# Designing a nanobody against a Bacillota acyl carrier protein

This site on a Bacillota acyl carrier protein posed a problem of mixed chemistry: exposed leucine, valine and methionine side chains lay among carboxylates, which are costly to remove from water. All structures and binding outcomes described here were computed rather than measured.

Target sequence: MSMFDRIVEYASRQLEIPAEEITRDTTFESLGVDSLDIVEMTMDFEAELGVELDMEGAKISTFGELADYIDERLS

Starting nanobody: QLQLVESGGGLVQAGGSMRLSCAASGSIATYITGWHRQAPGKQRELVAAIRDDRTYYDDSVKGRFTISRDNTKNTVYLQMNSLKVEDTAVYYCARKYRYYGRTYRYWGQGTQVTVSS

Predicted structure:
């Protein structure tokens, strides 16, 4: 299960966004997802994956960018 | 119904310190609390957030601001040190809660912080 698929599953469950509406290019802004939601999501993934995700200075606008950012930290 | 009350704002000289409080009137599970600020003519921005023992800080305030909580008072604090004129803004707290399987977000009304040179 890819990191993108995990993020989509999270958004469906926790943010109540239909999974069918999310592509890698979908912006968080277009779905009303703000910085607090993104920070909460990364904290949840930190706990689930047992890693520390440092969001310092990262400019993440789309679901694909978040997936790539997390994947980079896991490799 | 949950109500959030910010307090602690005011006028302070550059280099000074100030502590903001965000008190909640109800006892429900809180996923995350965030402090945001909005300066005149700017977009509202997340400044700091806390959930359990994990914290987040925007780069512009890292090392100067500290977010903390007191669960016995259901209150989250933002300690602001080494204040700069550019920190002048209305500061808002927001909390996310889950109730009947849905997640809700509540905003306080804001507290003005003015930093003079």
């Amino acid at each position: 299960m890819s990191m993108f698929d995990r993020i989509v599953e999270y958004a469906s469950r926790q943010l109540e966004i239909p999974a069918e509406e999310i592509t890698r290019d979908t912006t968080f802004e277009s779905l009303g997802v703000d910085s607090l939601d993104i920070v909460e999501m990364t904290m949840d993934f930190e706990a689930e994956l047992g890693v520390e995700l440092d969001m310092e200075g990262a400019k993440i606008s789309t679901f694909g960018e978040l997936a790539d950012y997390i994947d980079e930290r896991l490799s | 119904q949950l109500q959030l009350v910010e307090s602690g704002g005011g006028l302070v000289q550059a280099g000074g310190s100030m502590r903001l409080s965000c008190a909640a009137s109800g006892s429900i599970a809180t996923y995350i609390t965030g402090w945001h600020r909005q300066a005149p003519g700017k977009q509202r921005e997340l400044v700091a957030a806390i959930r359990d023992d994990r914290t987040y800080y925007d780069d512009s305030v890292k090392g100067r601001f500290t977010i903390s909580r007191d669960n016995t008072k259901n209150t989250v604090y933002l300690q602001m040190n080494s204040l700069k004129v550019e920190d002048t803004a209305v500061y808002y707290c927001a909390r996310k809660y889950r109730y009947y399987g849905r997640t809700y977000r509540y905003w306080g009304q804001g507290t003005q912080v003015t930093v003079s040179s």

Numbering runs sequentially along each chain, without an antibody scheme, and residues belong to the binder unless assigned to the target. Each candidate was built from and compared with the working design, the best so far.

Candidate 1. Predicted binding under Y56->W/A94->V/K96->S was preserved, and the starting design stayed. In CDR2, tryptophan covered target V39 as tyrosine had. In CDR3, V94 leaned on target L36, while S96 gave up lysine's packing and its salt bridges to target D37 and E40. The added packing and a new bridge from R54 to target E52 may have offset that loss.

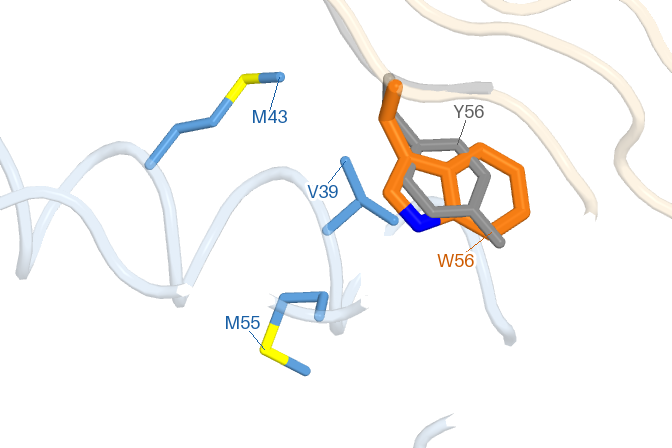
Y56->W beside target V39, M43 and M55, with the old side chain gray, the new one orange and target residues blue. Each close-up shows one of several predicted models, with close polar atoms joined by dashes; the text goes by what most predictions agree on, which may be fewer bonds.

Candidate 2. Calculations indicated that A49->W/Y56->A strongly disfavored complex formation. These CDR2 residues had both reached target V39, with A49 only grazing it and target L36. No reliable complex emerged, so crowding by tryptophan and loss of the tyrosine ring both remained possible causes.

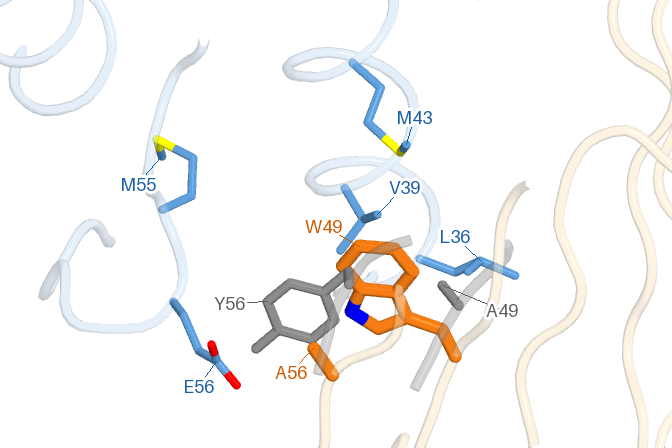
A49->W/Y56->A with target L36, V39 and M43.

Candidate 3. The R51->L/T55->E variant was predicted to bind about as well as the working design and was not adopted. In CDR2, L51 kept contact with target M43 but lost the salt bridge to target D44, while position 55 stayed peripheral. New packing by Y31 and L46 may have compensated.

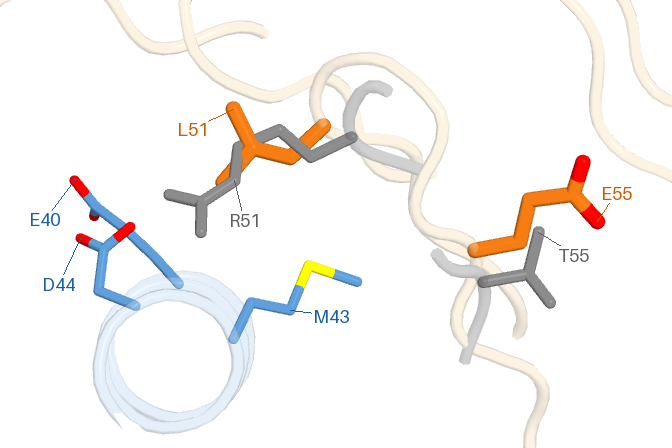
R51->L/T55->E with target E40, M43 and D44.

Candidate 4. Next came I32->E/T55->S/R98->Q/T103->R, which greatly diminished predicted binding. I32 in CDR1 had rested against target L36 and E40, and R98 in CDR3 had hydrogen-bonded to target Q14. The variant could not be placed with confidence. A carboxylate between a leucine and another acid seemed unfavorable, but its effect was not isolated.

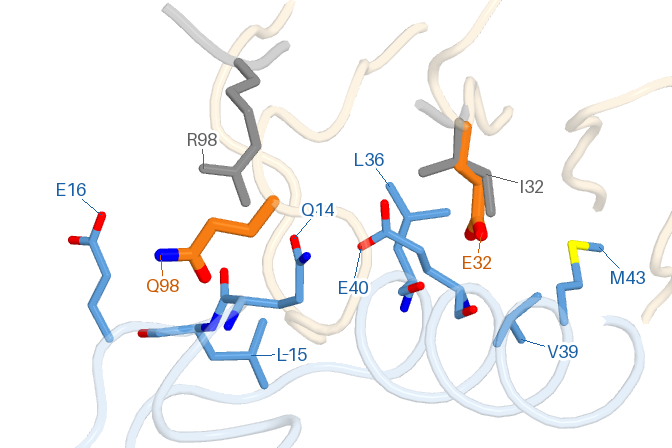
R98->Q/I32->E overlaid on the earlier pose, with target Q14, L36 and E40.

Candidate 5. Judged against the working design, I32->W/Y56->V conferred far weaker predicted binding, with no dependable geometry. Tryptophan may have been too large for isoleucine's place against target L36 and E40, and valine too short to replace tyrosine on target V39.

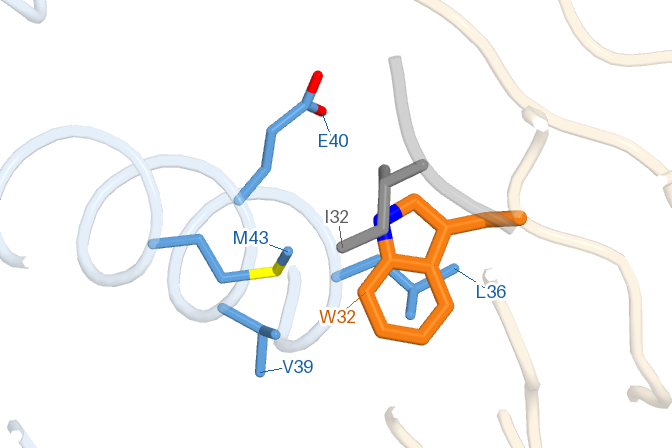
I32->W among target L36, V39, E40 and M43.

Candidate 6. The set Y31->P/I32->Q/T55->A/R105->K greatly underperformed the working design in predicted binding, leaving the orientation unresolved. Proline could have distorted CDR1, glutamine brought polarity to the position facing target L36, and lysine might not have reproduced the bridges from R105 in CDR3 to target D34 and D37.

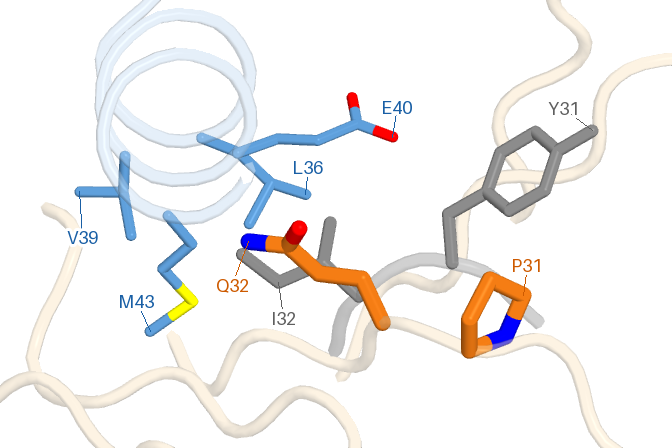
I32->Q/Y31->P near target L36, V39 and E40.

Candidate 7. Predicted binding under R51->I/R98->E was impaired. I51 lay against target E40 and M43 without arginine's salt bridge, and E98 lost the hydrogen bond to target Q14. Since candidate 3 had tolerated a hydrophobic residue at 51, suspicion fell more on the charge reversal at 98, near an acidic surface.

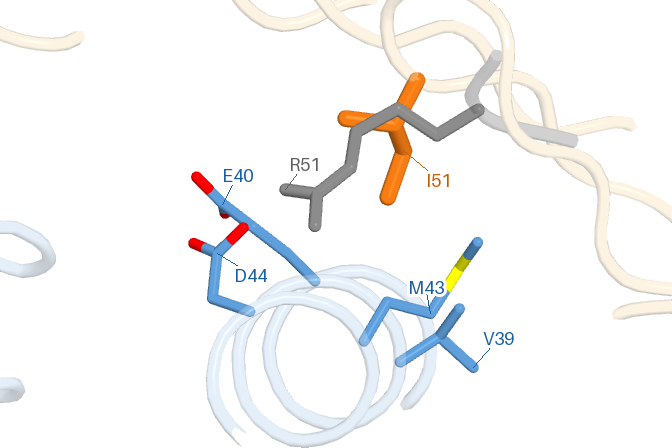
R51->I with target E40, M43 and D44.

Candidate 8. Calculations indicated that G34->Q/R105->E strongly disfavored association, and they gave no trustworthy arrangement. Glutamate put a negative charge where arginine had paired with target D34 and D37, inviting repulsion. G34 in CDR1 had skimmed target L36, perhaps leaving no room for glutamine.

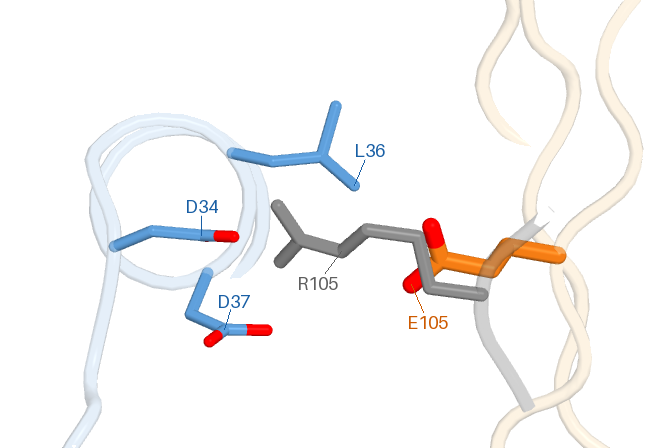
R105->E with target D34, L36 and D37.

Candidate 9. The A29->D/R51->K/T103->I variant was the stronger predicted binder and became the working design. K51 left target M43 but bridged both target E40 and D44, where arginine had bridged only the latter. In CDR3, I103 turned a glancing contact with target Q14 into packing, while position 29 in CDR1 stayed off the interface. Better charge pairing and added nonpolar surface plausibly shared the credit.

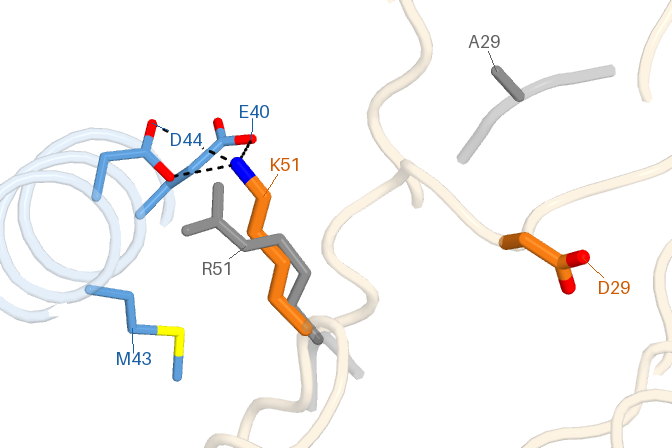
R51->K/A29->D with target E40, M43 and D44.

Candidate 10. Next came I28->T/R98->H/Y99->E/R105->A, which enhanced predicted binding, and all four substitutions were carried forward. Where arginine had only hydrogen-bonded to target Q14, H98 nestled against target Q14 and E40, hydrogen-bonding to the former's backbone and to the latter. A compact polar ring seemed to suit this spot. Positions 28 and 99 made no lasting contact. A105 lost the bridge to target D37, while K96 shifted one of its bridges from target E40 to target D34.

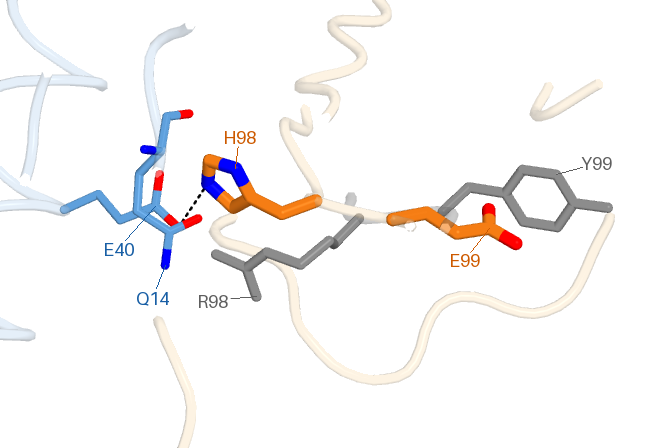
R98->H/Y99->E with target Q14 and E40.

Candidate 11. Against the working design, K51->R/H98->E/I103->T conferred diminished predicted binding. R51 retained both salt bridges, which pointed toward CDR3 as the cause. There E98 lost histidine's hold on target Q14 and E40, and T103 traded contacts with target E16 for a hydrogen bond to the backbone of target Q14.

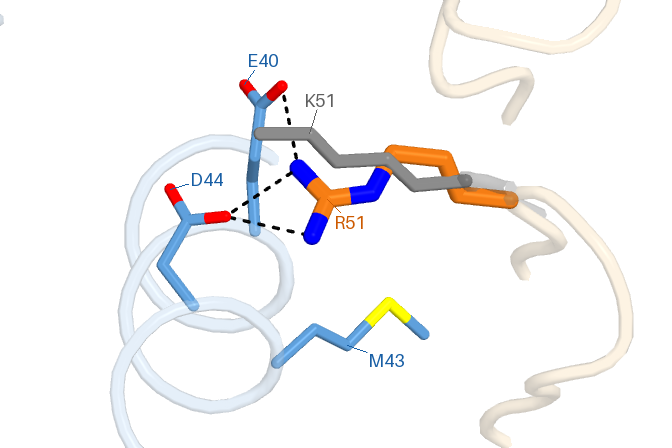
K51->R beside target E40, M43 and D44.

Candidate 12. The pair T33->N/A49->G underperformed the working design in predicted binding. Position 33 in CDR1 brushed target L36 before and after, while G49 lost faint contacts with target L36 and V39. These small changes did not clearly explain the result.

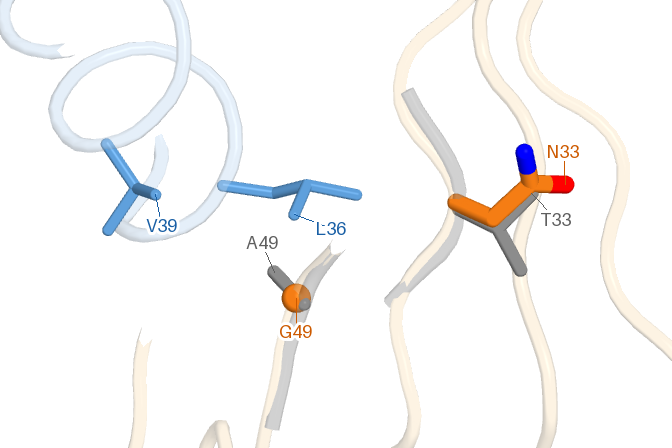
A49->G/T33->N near target L36 and V39.

Candidate 13. Predicted binding under R54->G/Y57->I/H98->G was severely impaired. R54 in CDR2 had stretched across target M43, E46 and A47, forming a salt bridge with the glutamate. Glycine kept almost none of this, G98 abandoned target Q14 and E40, and I57 lost a marginal contact with target E56. Stripping side chains from two loops probably cost both packing and rigidity.

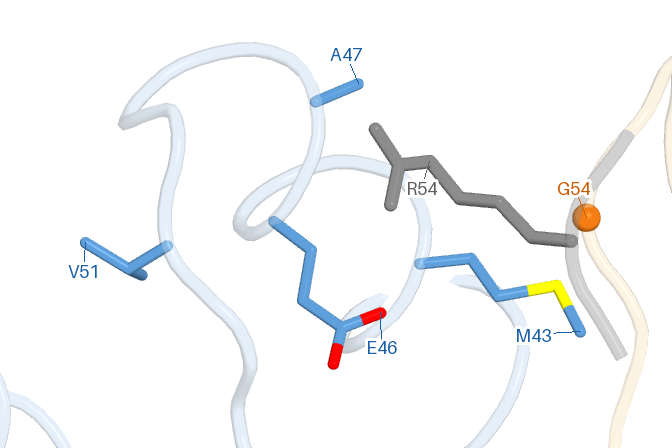
R54->G with target M43, E46 and A47.

Candidate 14. Calculations indicated that G34->K/A94->M/R102->K strongly disfavored complex formation, with no credible placement. The small G34 and A94 had both bordered target L36, and R102 had lightly touched target E16. Although candidate 1 had accommodated valine at 94, two long side chains may have overfilled the space around that leucine.

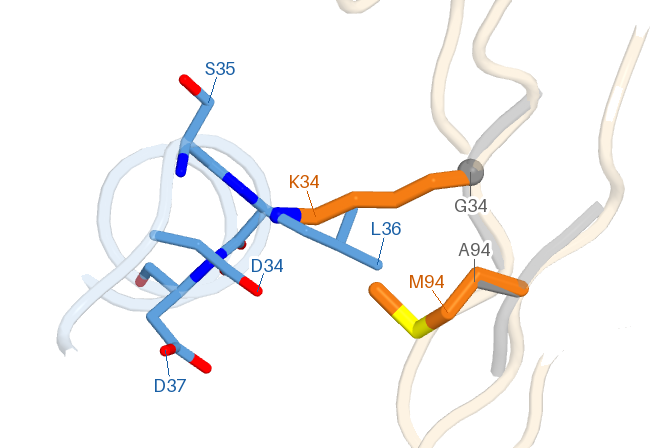
G34->K/A94->M overlaid on the earlier pose, with target D34, S35, L36 and D37.

Candidate 15. The K51->R/D53->E/H98->E/I103->T variant was the weaker predicted binder. It repeated candidate 11 with an extra CDR2 substitution that made no steady contact. Position 98 again let go of target E40, and position 103 of target E16, consistent with the earlier interpretation.

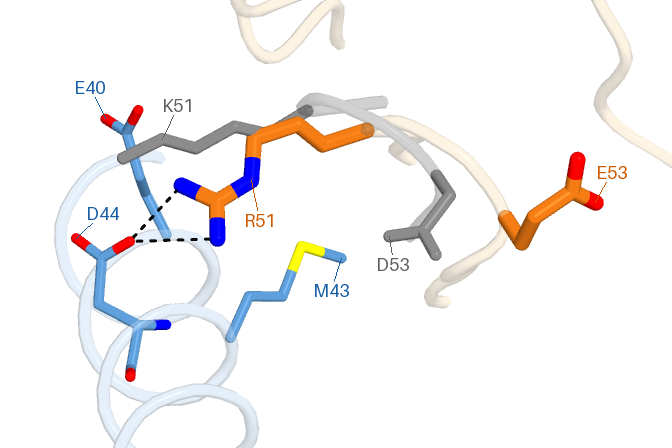
K51->R/D53->E with target E40, M43 and D44.

Candidate 16. Next came R54->G/Y56->K/K96->L, which sharply diminished predicted binding and left the complex uncertain. It removed the side chains that bridged target E46, D34 and D37, along with the ring on target V39. Candidate 1 had tolerated losing K96, so the combined losses were a likelier cause than that lysine alone.

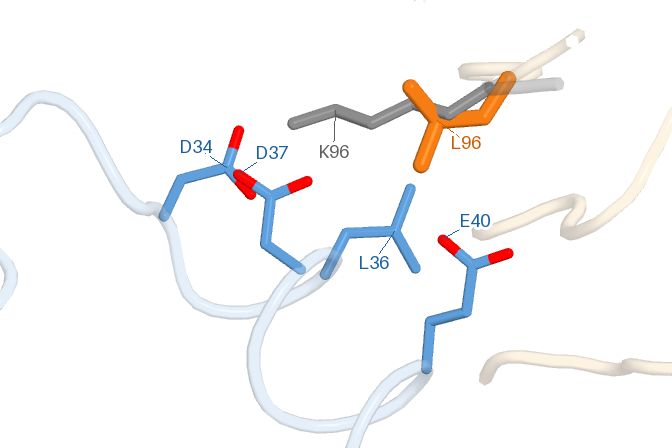
K96->L overlaid on the earlier pose, with target D34, L36 and D37.

Candidate 17. Judged against the working design, D53->E/Y97->I conferred improved predicted binding and was adopted. Neither position, in CDR2 and CDR3 respectively, steadily touched the target before or after. Elsewhere, I103 gained packing against target L15 and K96 lost packing against target D37. A loop adjustment was possible, but the contacts did not establish a cause.

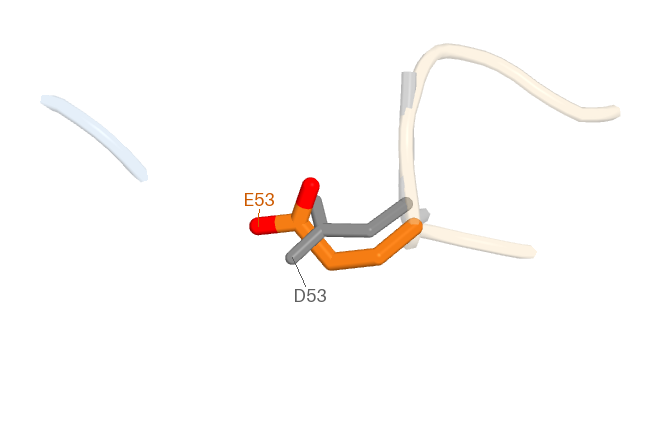
D53->E, with no target residue close enough to be drawn.

Candidate 18. The pair G101->K/I103->S underperformed the working design in predicted binding. K101 stayed at the margin near target E16. S103 kept the backbone hydrogen bond to that residue and added a bond to target Q14, but lost isoleucine's packing on target L15 and E16. As with threonine, a polar contact appeared a poor exchange for nonpolar bulk.

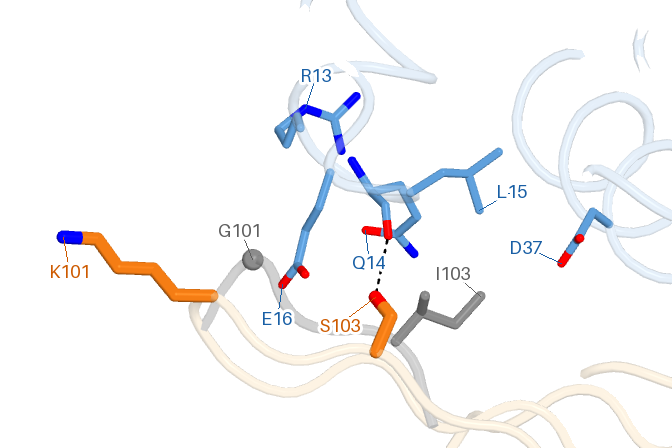
I103->S/G101->K with target R13, Q14, L15 and E16.

The best design was candidate 17, which also carried the substitutions of candidates 9 and 10. It was predicted to bind far better than the start, through a confidently modeled interface.

Final sequence: QLQLVESGGGLVQAGGSMRLSCAASGSTDTYITGWHRQAPGKQRELVAAIKDERTYYDDSVKGRFTISRDNTKNTVYLQMNSLKVEDTAVYYCARKIHEYGRIYAYWGQGTQVTVSS

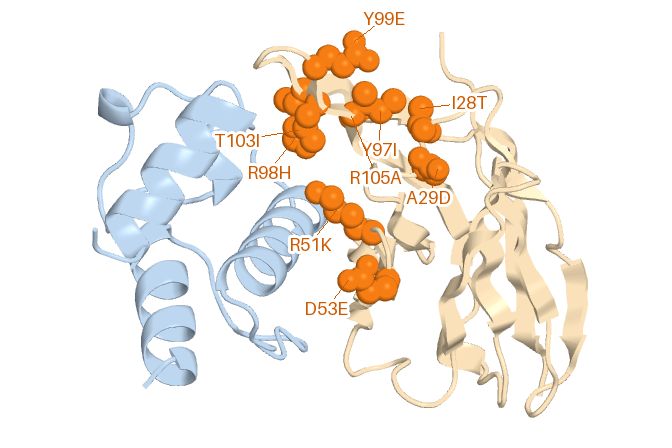
The final complex, with the target pale blue, the binder pale orange and side chains that differ from the start as orange spheres.

Overall, the predictions favored nonpolar cover for target L36 and V39, supplied by I32, framework L46 and an aromatic residue at 56. Around that patch they favored positive side chains paired with acids: K51 with target E40 and D44, R54 with target E46, K96 with target D34 and D37, and framework K62 with target E56. Not every bridge appeared essential, since some combinations tolerated neutral residues at 51, 96 or 105. In CDR3, the preferred designs placed histidine at 98 against target Q14 and E40, and hydrophobic isoleucine at 103 against target L15 and E16.

The predictions disfavored sets with glutamate at 98 or 105, polar or oversized residues at 32, long side chains at 34, tryptophan or glycine at 49, glycine at 54, no ring at 56, or small polar residues at 103. Because substitutions always came in groups, each of these preferences remained an inference.